The binder covers an exposed β-strand of a GIY-YIG domain-containing protein, together with the helices and loops on either side, a surface that mixes aromatic and aliphatic side chains with many lysines and arginines. All structures and effects on binding described here are computed predictions rather than measurements.

Target sequence: MNIWYVSIMANKSNSVLYIGCSNNIGERVKEHKFKVFPRSFRAKYNCDKLVYFEEHKSGAEASKRELQMKKWKREWKLNLIKEMNESGSDISMNWNLNFNKLRR

The starting minibinder, 83 residues long: QPPRPVYVIVFVDGDEDEDEELDQPIPLTQEQLDRLMEAIAGDPDVTDLGFALEDDEVVEIDIIAKNRRAQRRLRRITRRIAQ

In silico complex, binder last:
Amino acid sequence: MNIWYVSIMANKSNSVLYIGCSNNIGERVKEHKFKVFPRSFRAKYNCDKLVYFEEHKSGAEASKRELQMKKWKREWKLNLIKEMNESGSDISMNWNLNFNKLRR
Amino acid sequence: QPPRPVYVIVFVDGDEDEDEELDQPIPLTQEQLDRLMEAIAGDPDVTDLGFALEDDEVVEIDIIAKNRRAQRRLRRITRRIAQ
Repeated sequence: MNIWYVSIMANKSNSVLYIGCSNNIGERVKEHKFKVFPRSFRAKYNCDKLVYFEEHKSGAEASKRELQMKKWKREWKLNLIKEMNESGSDISMNWNLNFNKLRR
Repeated sequence: QPPRPVYVIVFVDGDEDEDEELDQPIPLTQEQLDRLMEAIAGDPDVTDLGFALEDDEVVEIDIIAKNRRAQRRLRRITRRIAQ
């Protein structure tokens, strides 16, 4: 199965947004939450809340969507988040994430 | 006011050991970023790509390279564009 995801991570206030694409969204979320890359922007600004994701059938489609979203006004990105995640809460709170499984 | 640079950092997928030189950010302009995205489109060494935004501006691009050799190659491409 080759399902790809476009995701938006955010800090507590949603003032900083992180848009990414990956074929392993769980691993990307773990990297944000456990600050695997401590010198990165995601770690520096605590972008550890998953506020939005969508599925795509290929990496090419996911990447195209990701690039489109980076050009949007902030208001449009926030509206997209609100449509899926009205409360703006961390969608991954009940995911079974484990740092020791931070592989592939 | 001059535009903020976009910082590119290339990480190695699944590698917790950081390399202080290889993990250093590379600053790009927005125009140089567009050229980088075209240059790495479909690159088999890229496993993931991420964009960090603050107030509608991209401030960092994270490239996840499949291994250390890929990290070095992708950084070389980025540095060439940044000149």

The binder's third strand pairs with the target strand, its Leu49, Phe51 and Leu53 making backbone hydrogen bonds to target Cys21, Ile19 and Leu17. Its first and fourth strands meet target Phe37, Ser40 and Phe41, and its first helix reaches target Leu67. Every mutation is in the binder, and each mutant is made from and compared with the best design so far.

The interface with the target after Asp34 to Glu, Phe51 to Arg and Leu53 to Phe is predicted to be less stable. Beforehand, Phe51 lies against target Glu66, Leu67 and Lys70, Leu53 against target Ile19 and Lys70, and Asp34 only grazes that lysine. The mutant cannot be placed reliably, so its contacts are unknown and no single mutation can be blamed. The starting design stays.

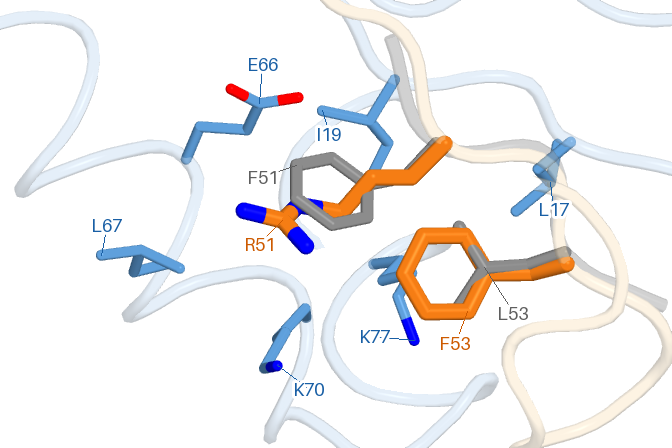
Phe51 to Arg and Leu53 to Phe near target Ile19, Glu66, Leu67 and Lys70, with old side chains gray, new ones orange and target residues blue. Here and below, any dashes link polar atoms that lie close in one sampled model; a bond that most other predictions lack is treated as absent in the text.

As for Phe51 to Ile with Leu53 to Glu, the binder is expected to bind about as well as before. Both positions keep their backbone hydrogen bonds. Ile51 still meets target Glu66 and Lys70 but not Leu67, while Glu53 trades packing against target Ile19 and Lys70 for a salt bridge to Lys77. The changes may each be harmless or may cancel, and neither is kept.

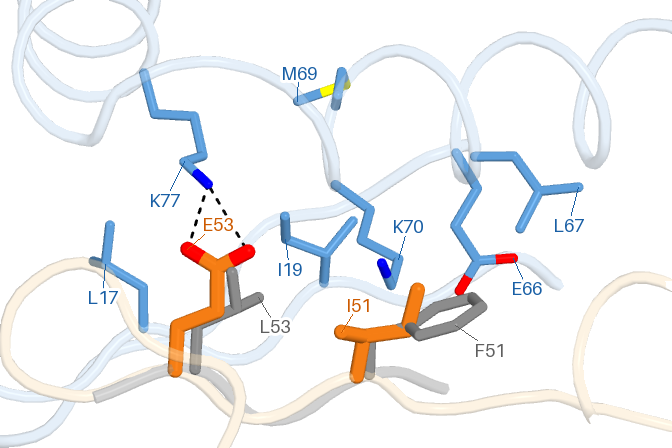
Phe51 to Ile and Leu53 to Glu beside target Ile19, Glu66, Lys70 and Lys77.

Modelling Phe51 to Arg alone suggests poorer binding to the target, and it is set aside. No trustworthy arrangement of the complex emerges. The original ring rests on target Glu66, Leu67 and Lys70, and the likely reading is that this spot prefers a nonpolar group, even with an acid nearby that arginine might have paired with.

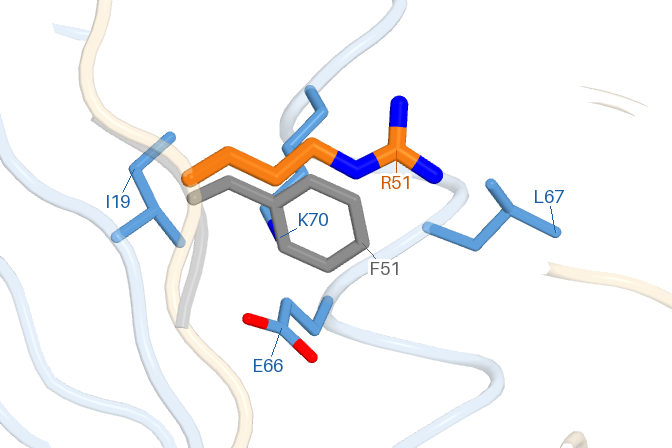
Phe51 to Arg with target Ile19, Glu66, Leu67 and Lys70.

Against the best design so far, the mutant with Glu18 to Trp and Asp23 to Gln is computed to be equivalent. Both loop acids lose their salt bridges to target Arg39. Trp18 leans on that arginine instead, and Gln23 makes no lasting contact. Binder Glu20 takes up a salt bridge to the arginine, which may compensate. The pair is not retained.

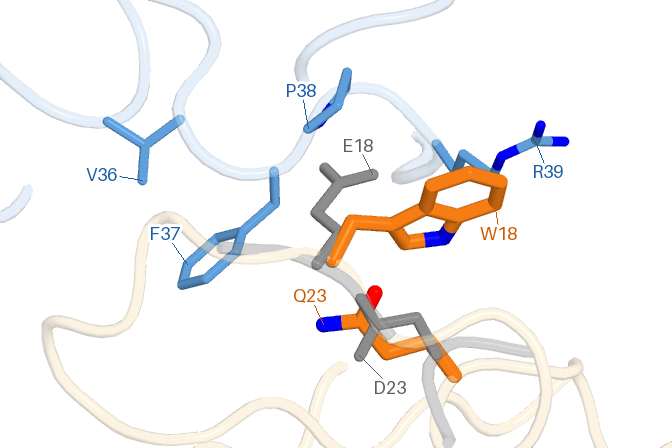
Glu18 to Trp and Asp23 to Gln near target Val36, Phe37, Pro38 and Arg39.

Introduced into the best design so far, Glu16 to Leu and Asp55 to Asn produce no net change in predicted binding. Leu16 finds target Val36 and Leu102, where the glutamate had no stable partner, and position 55 just brushes target Ser15 either way. Elsewhere, binder Met37 leaves target Leu67 and binder Asp48 loses its hydrogen bond to target Ser22. Neither mutation goes forward.

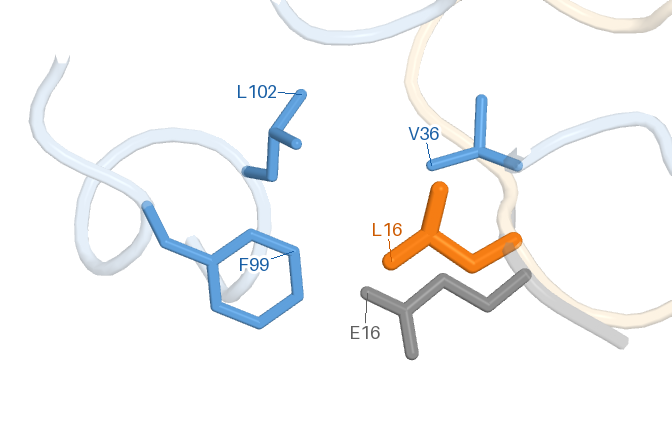
Glu16 to Leu with target Val36, Phe99 and Leu102.

The modelled interface after Gly50 to Ile, Phe51 to Glu and Asp56 to Glu is less stable, and the set is dropped. Originally Gly50 sits lightly against the target strand, Phe51 rests on the neighbouring helix, and Asp56 meets target Lys73 and Arg74. The mutant has no dependable placement. A charge at position 51 is again a suspect, though the other mutations could contribute.

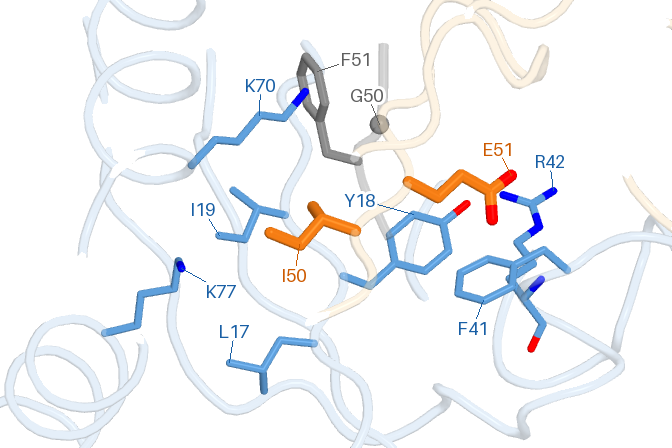
Phe51 to Glu and Gly50 to Ile with target Leu17, Tyr18, Ile19 and Lys70.

As for Glu16 to Leu alone, predicted binding ends up about where it was. The previously unengaged position now touches target Val36 and Arg103, with no losses elsewhere. Extra nonpolar contact from this loop seems to be worth little, and the starting design remains in place.

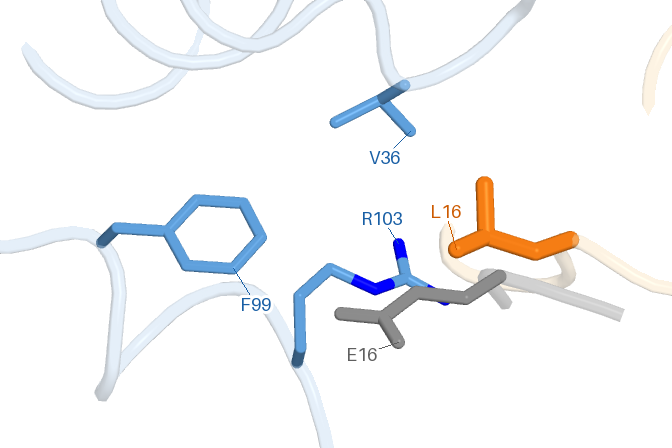
Glu16 to Leu with target Val36, Phe99 and Arg103.

Modelling Glu60 to Gly suggests far better binding to the target. The glutamate, on the fourth strand, presses against target Ser40 and Phe41 and hydrogen bonds to the latter's backbone. Glycine hardly reaches Phe41, but binder Tyr7 and Ile9 now close onto that residue, and binder Phe11 gains target Arg39. Although a few other contacts go, removing the charged side chain probably lets the target's ring settle onto a nonpolar part of the binder's sheet. Gly60 is carried forward.

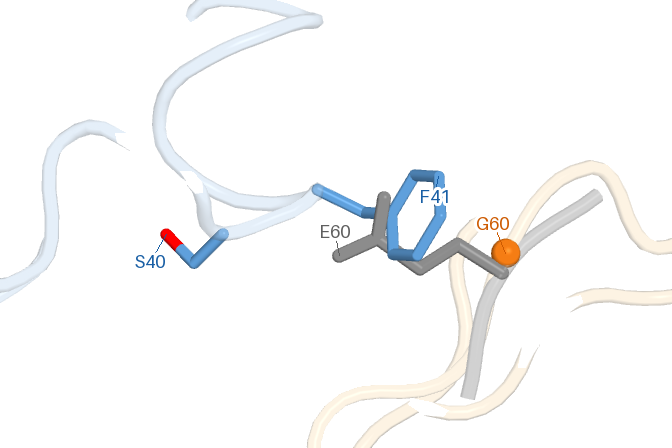
Glu60 to Gly beside target Ser40 and Phe41.

Against this new best design, the mutant with Tyr7 to Pro and Asp23 to Ile is predicted to bind better. Proline keeps the tyrosine's contact with target Phe41. Ile23 still lies against target Arg39 but cannot form the aspartate's salt bridge, and binder Glu20 replaces Glu18 as that arginine's charged partner. These contacts do not clearly explain the gain or assign it to either mutation. Both are kept.

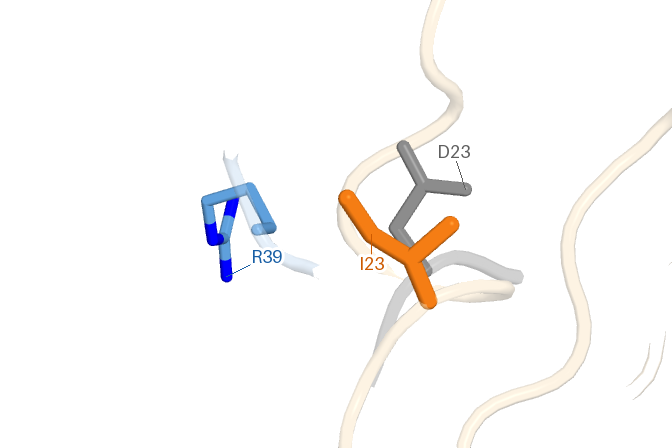
Asp23 to Ile beside target Arg39.

Introduced into the best design so far, Asp15 to Glu produces no net change in computed binding. The aspartate has no regular partner, and the longer acid only skims target Val36 and Phe37. Binder Asp48 gains contact with target Ser22, while binder Asp62 loses its salt bridge to target Arg42. Asp15 stays.

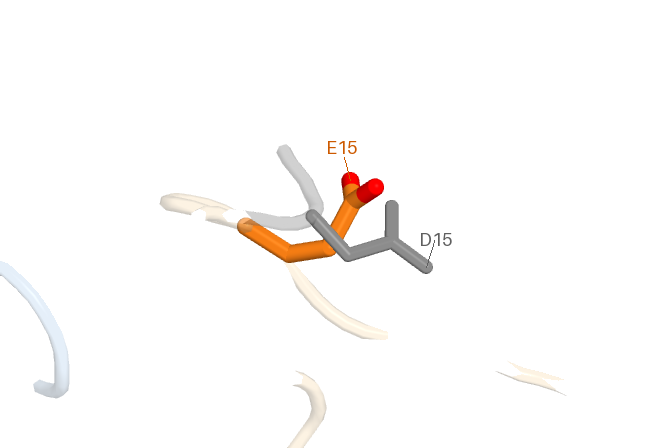
Asp15 to Glu, with no target residue near enough to be drawn.

The interface after Asp48 to Glu is predicted to be as stable as before. Either acid forms salt bridges with target Arg28 and Arg42. Glutamate also rests against target Ser22 and Arg28 and avoids the aspartate's close approach to target Glu31. The retained charge may matter more than side chain length, and the mutation is not adopted.

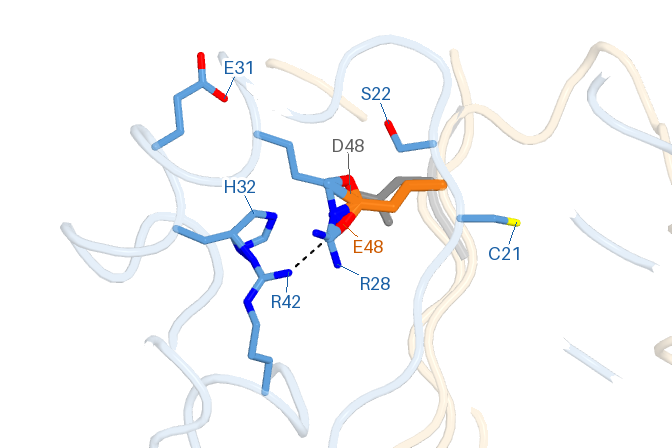
Asp48 to Glu among target Ser22, Arg28, Glu31 and Arg42.

As for Thr47 to Gln, Leu49 to Met and Asp62 to Phe, the binder ends up with far worse predicted binding. Gln47 turns a glancing contact into a hydrogen bond with target Glu31, but Met49 lacks the leucine's backbone bond to target Cys21. Phe62 touches target Tyr18 and Phe37, giving up the aspartate's hydrogen bonds to target Tyr18 and the backbone of Phe41 and Arg42, along with its salt bridge. The binder shifts on the target. Loss of that polar network is a plausible cause, though it is not isolated, and all three are discarded.

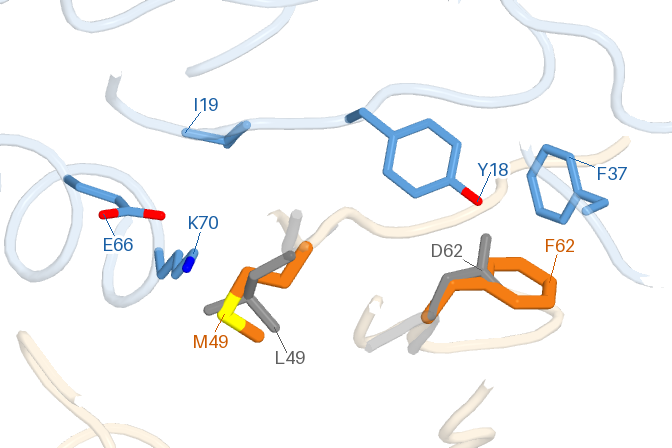
Asp62 to Phe and Leu49 to Met near target Tyr18, Ile19, Phe37 and Glu66, with the old binder laid onto the new pose.

Modelling Leu33 to Ala, Leu53 to Glu and Ile64 to Trp suggests better binding to the target. Ala33 lets go of target Lys70, which binder Met37 now reaches, along with target Glu66. Glu53 keeps the strand pairing and exchanges contact with target Ile19 for a salt bridge to Lys77. Trp64 covers target Ser40 as well as the Phe37 that isoleucine touched. The charge pair and the broader ring could both help, and all three mutations go forward together.

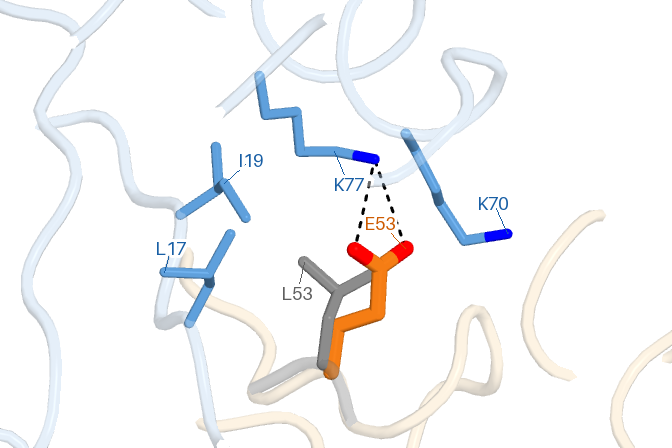
Leu53 to Glu with target Leu17, Ile19, Lys70 and Lys77.

Compared with the best design so far, Leu49 to Glu is computed to be equivalent. The backbone bond to target Cys21 survives, but packing against target Glu66 gives way to two neighbouring negative charges. Binder Trp64 gains target Arg42, and binder Asp48 loses its hydrogen bond to target Ser22. Position 49 appears to act mainly through its backbone. Leucine is retained.

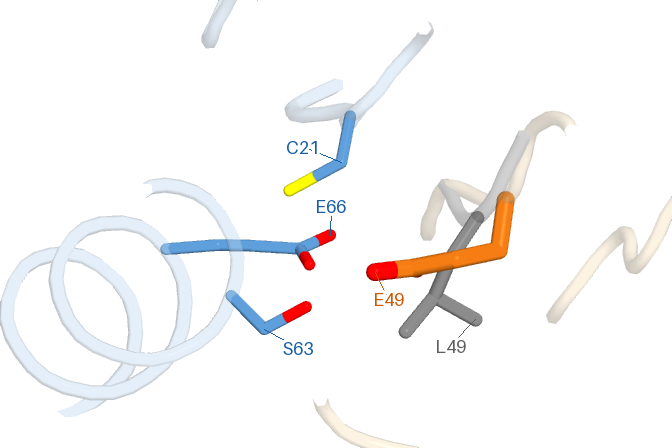
Leu49 to Glu near target Cys21, Ser63 and Glu66.

Introduced into the best design so far, Ile9 to Val, Gly50 to Leu and Glu53 to Tyr produce a large loss in predicted binding. Val9 still meets target Phe41. Leu50 presses on target Tyr18, Ile19 and Gly20, which glycine only grazed, and Tyr53 replaces the salt bridge with packing against target Ile19, Lys70 and Lys77. Crowding at the paired strands and the missing charge are both possible causes. None of the three is kept.

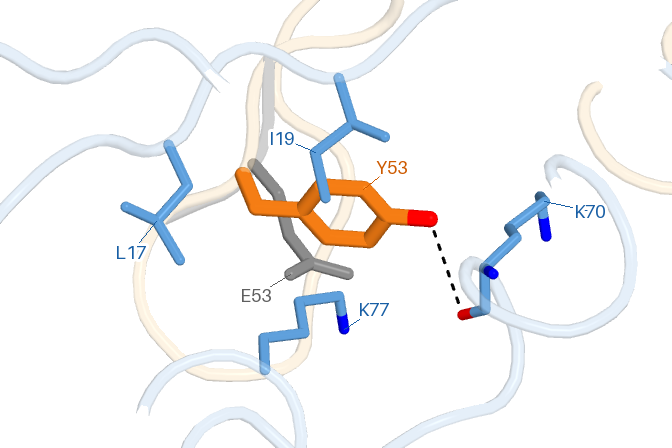
Glu53 to Tyr with target Leu17, Ile19, Lys70 and Lys77.

The interface after Val58 to Arg, Gly60 to Trp and Asp62 to Met is expected to be far less stable. Arg58 loses the valine's faint contact with target Lys70. Trp60 brushes target Tyr45 rather than Phe41, and Met62 settles on that tyrosine without any of the aspartate's hydrogen bonds. The binder moves, pulling its Phe11 off target Arg39 and Ser40 and its Asp13 off target Arg28. Filling the space at 60 and removing the acid at 62 may both be costly. The mutant is dropped.

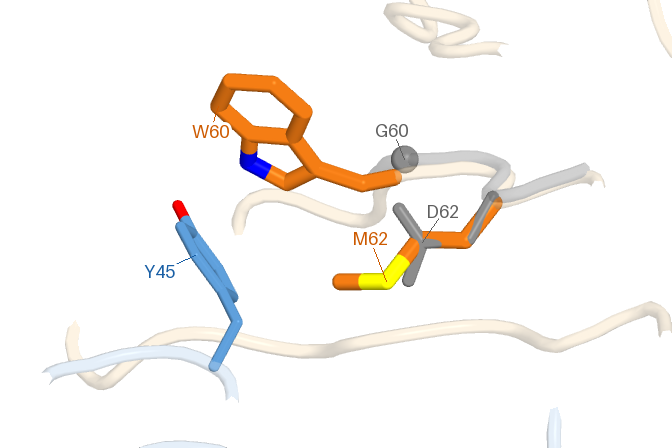
Asp62 to Met and Gly60 to Trp near target Tyr45, with the old binder laid onto the new pose.

Modelling Gly14 to Ser suggests unchanged binding to the target. Either residue makes only passing contact with target Phe37, so this loop seems to have room for a small side chain but little use for it. Gly14 stays.

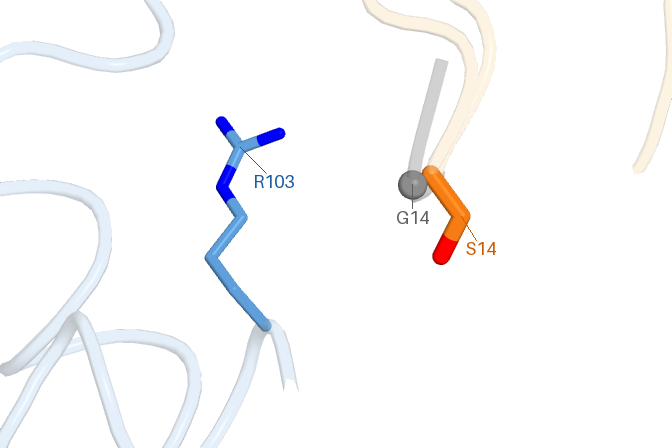
Gly14 to Ser with target Arg103.

Against the best design so far, Glu53 to Phe is predicted to bind worse and is not kept. The backbone bond to target Leu17 holds, and the ring lies against target Ile19, Lys70 and Lys77, but the salt bridge to Lys77 is gone. On the binder's helix, Met37 loses target Glu66 and Lys70, and Glu38 loses target Leu67. The added packing apparently does not repay these losses.

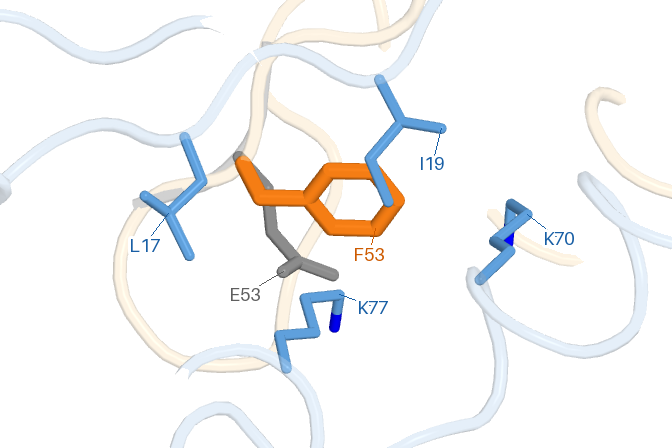
Glu53 to Phe with target Leu17, Ile19, Lys70 and Lys77.

The best design overall carries Tyr7 to Pro, Asp23 to Ile, Leu33 to Ala, Leu53 to Glu, Glu60 to Gly and Ile64 to Trp. It is predicted to bind far better than the start, with a confidently modelled interface.

Final sequence: QPPRPVPVIVFVDGDEDEDEELIQPIPLTQEQADRLMEAIAGDPDVTDLGFAEEDDEVVGIDIWAKNRRAQRRLRRITRRIAQ

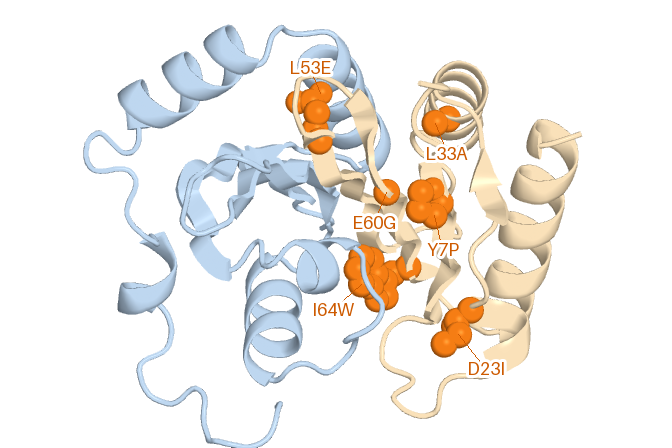
The whole final complex, with the target pale blue, the binder pale orange and side chains that differ from the start as orange spheres.

The predictions favor a binder that extends the target's sheet, with backbone hydrogen bonds from positions 49, 51 and 53 to target Cys21, Ile19 and Leu17. Along that strand they favor an acid of either length at 48, facing target Arg28, and a nonpolar side chain at 51. At 53, glutamate paired with target Lys77 does better than phenylalanine, although its advantage over leucine is never isolated. Glycine is the safer choice at 50, where larger residues appear only in poorer combined mutants.

Around target Phe41, the clearest preference is for room: glycine at binder position 60, with nonpolar residues at 7 and 9 to receive the ring. Binder Asp62 supplies hydrogen bonds to target Tyr18 and the nearby backbone, while aromatic residues at 11 and 64 cover target Phe37 and Ser40. The loop changes tried between 14 and 18 make little computed difference. The things to avoid are a charge at 51, an aromatic ring at 53, a large side chain at 60 and, on the weaker evidence of combined mutations, bulk at 50 or a nonpolar replacement for Asp62.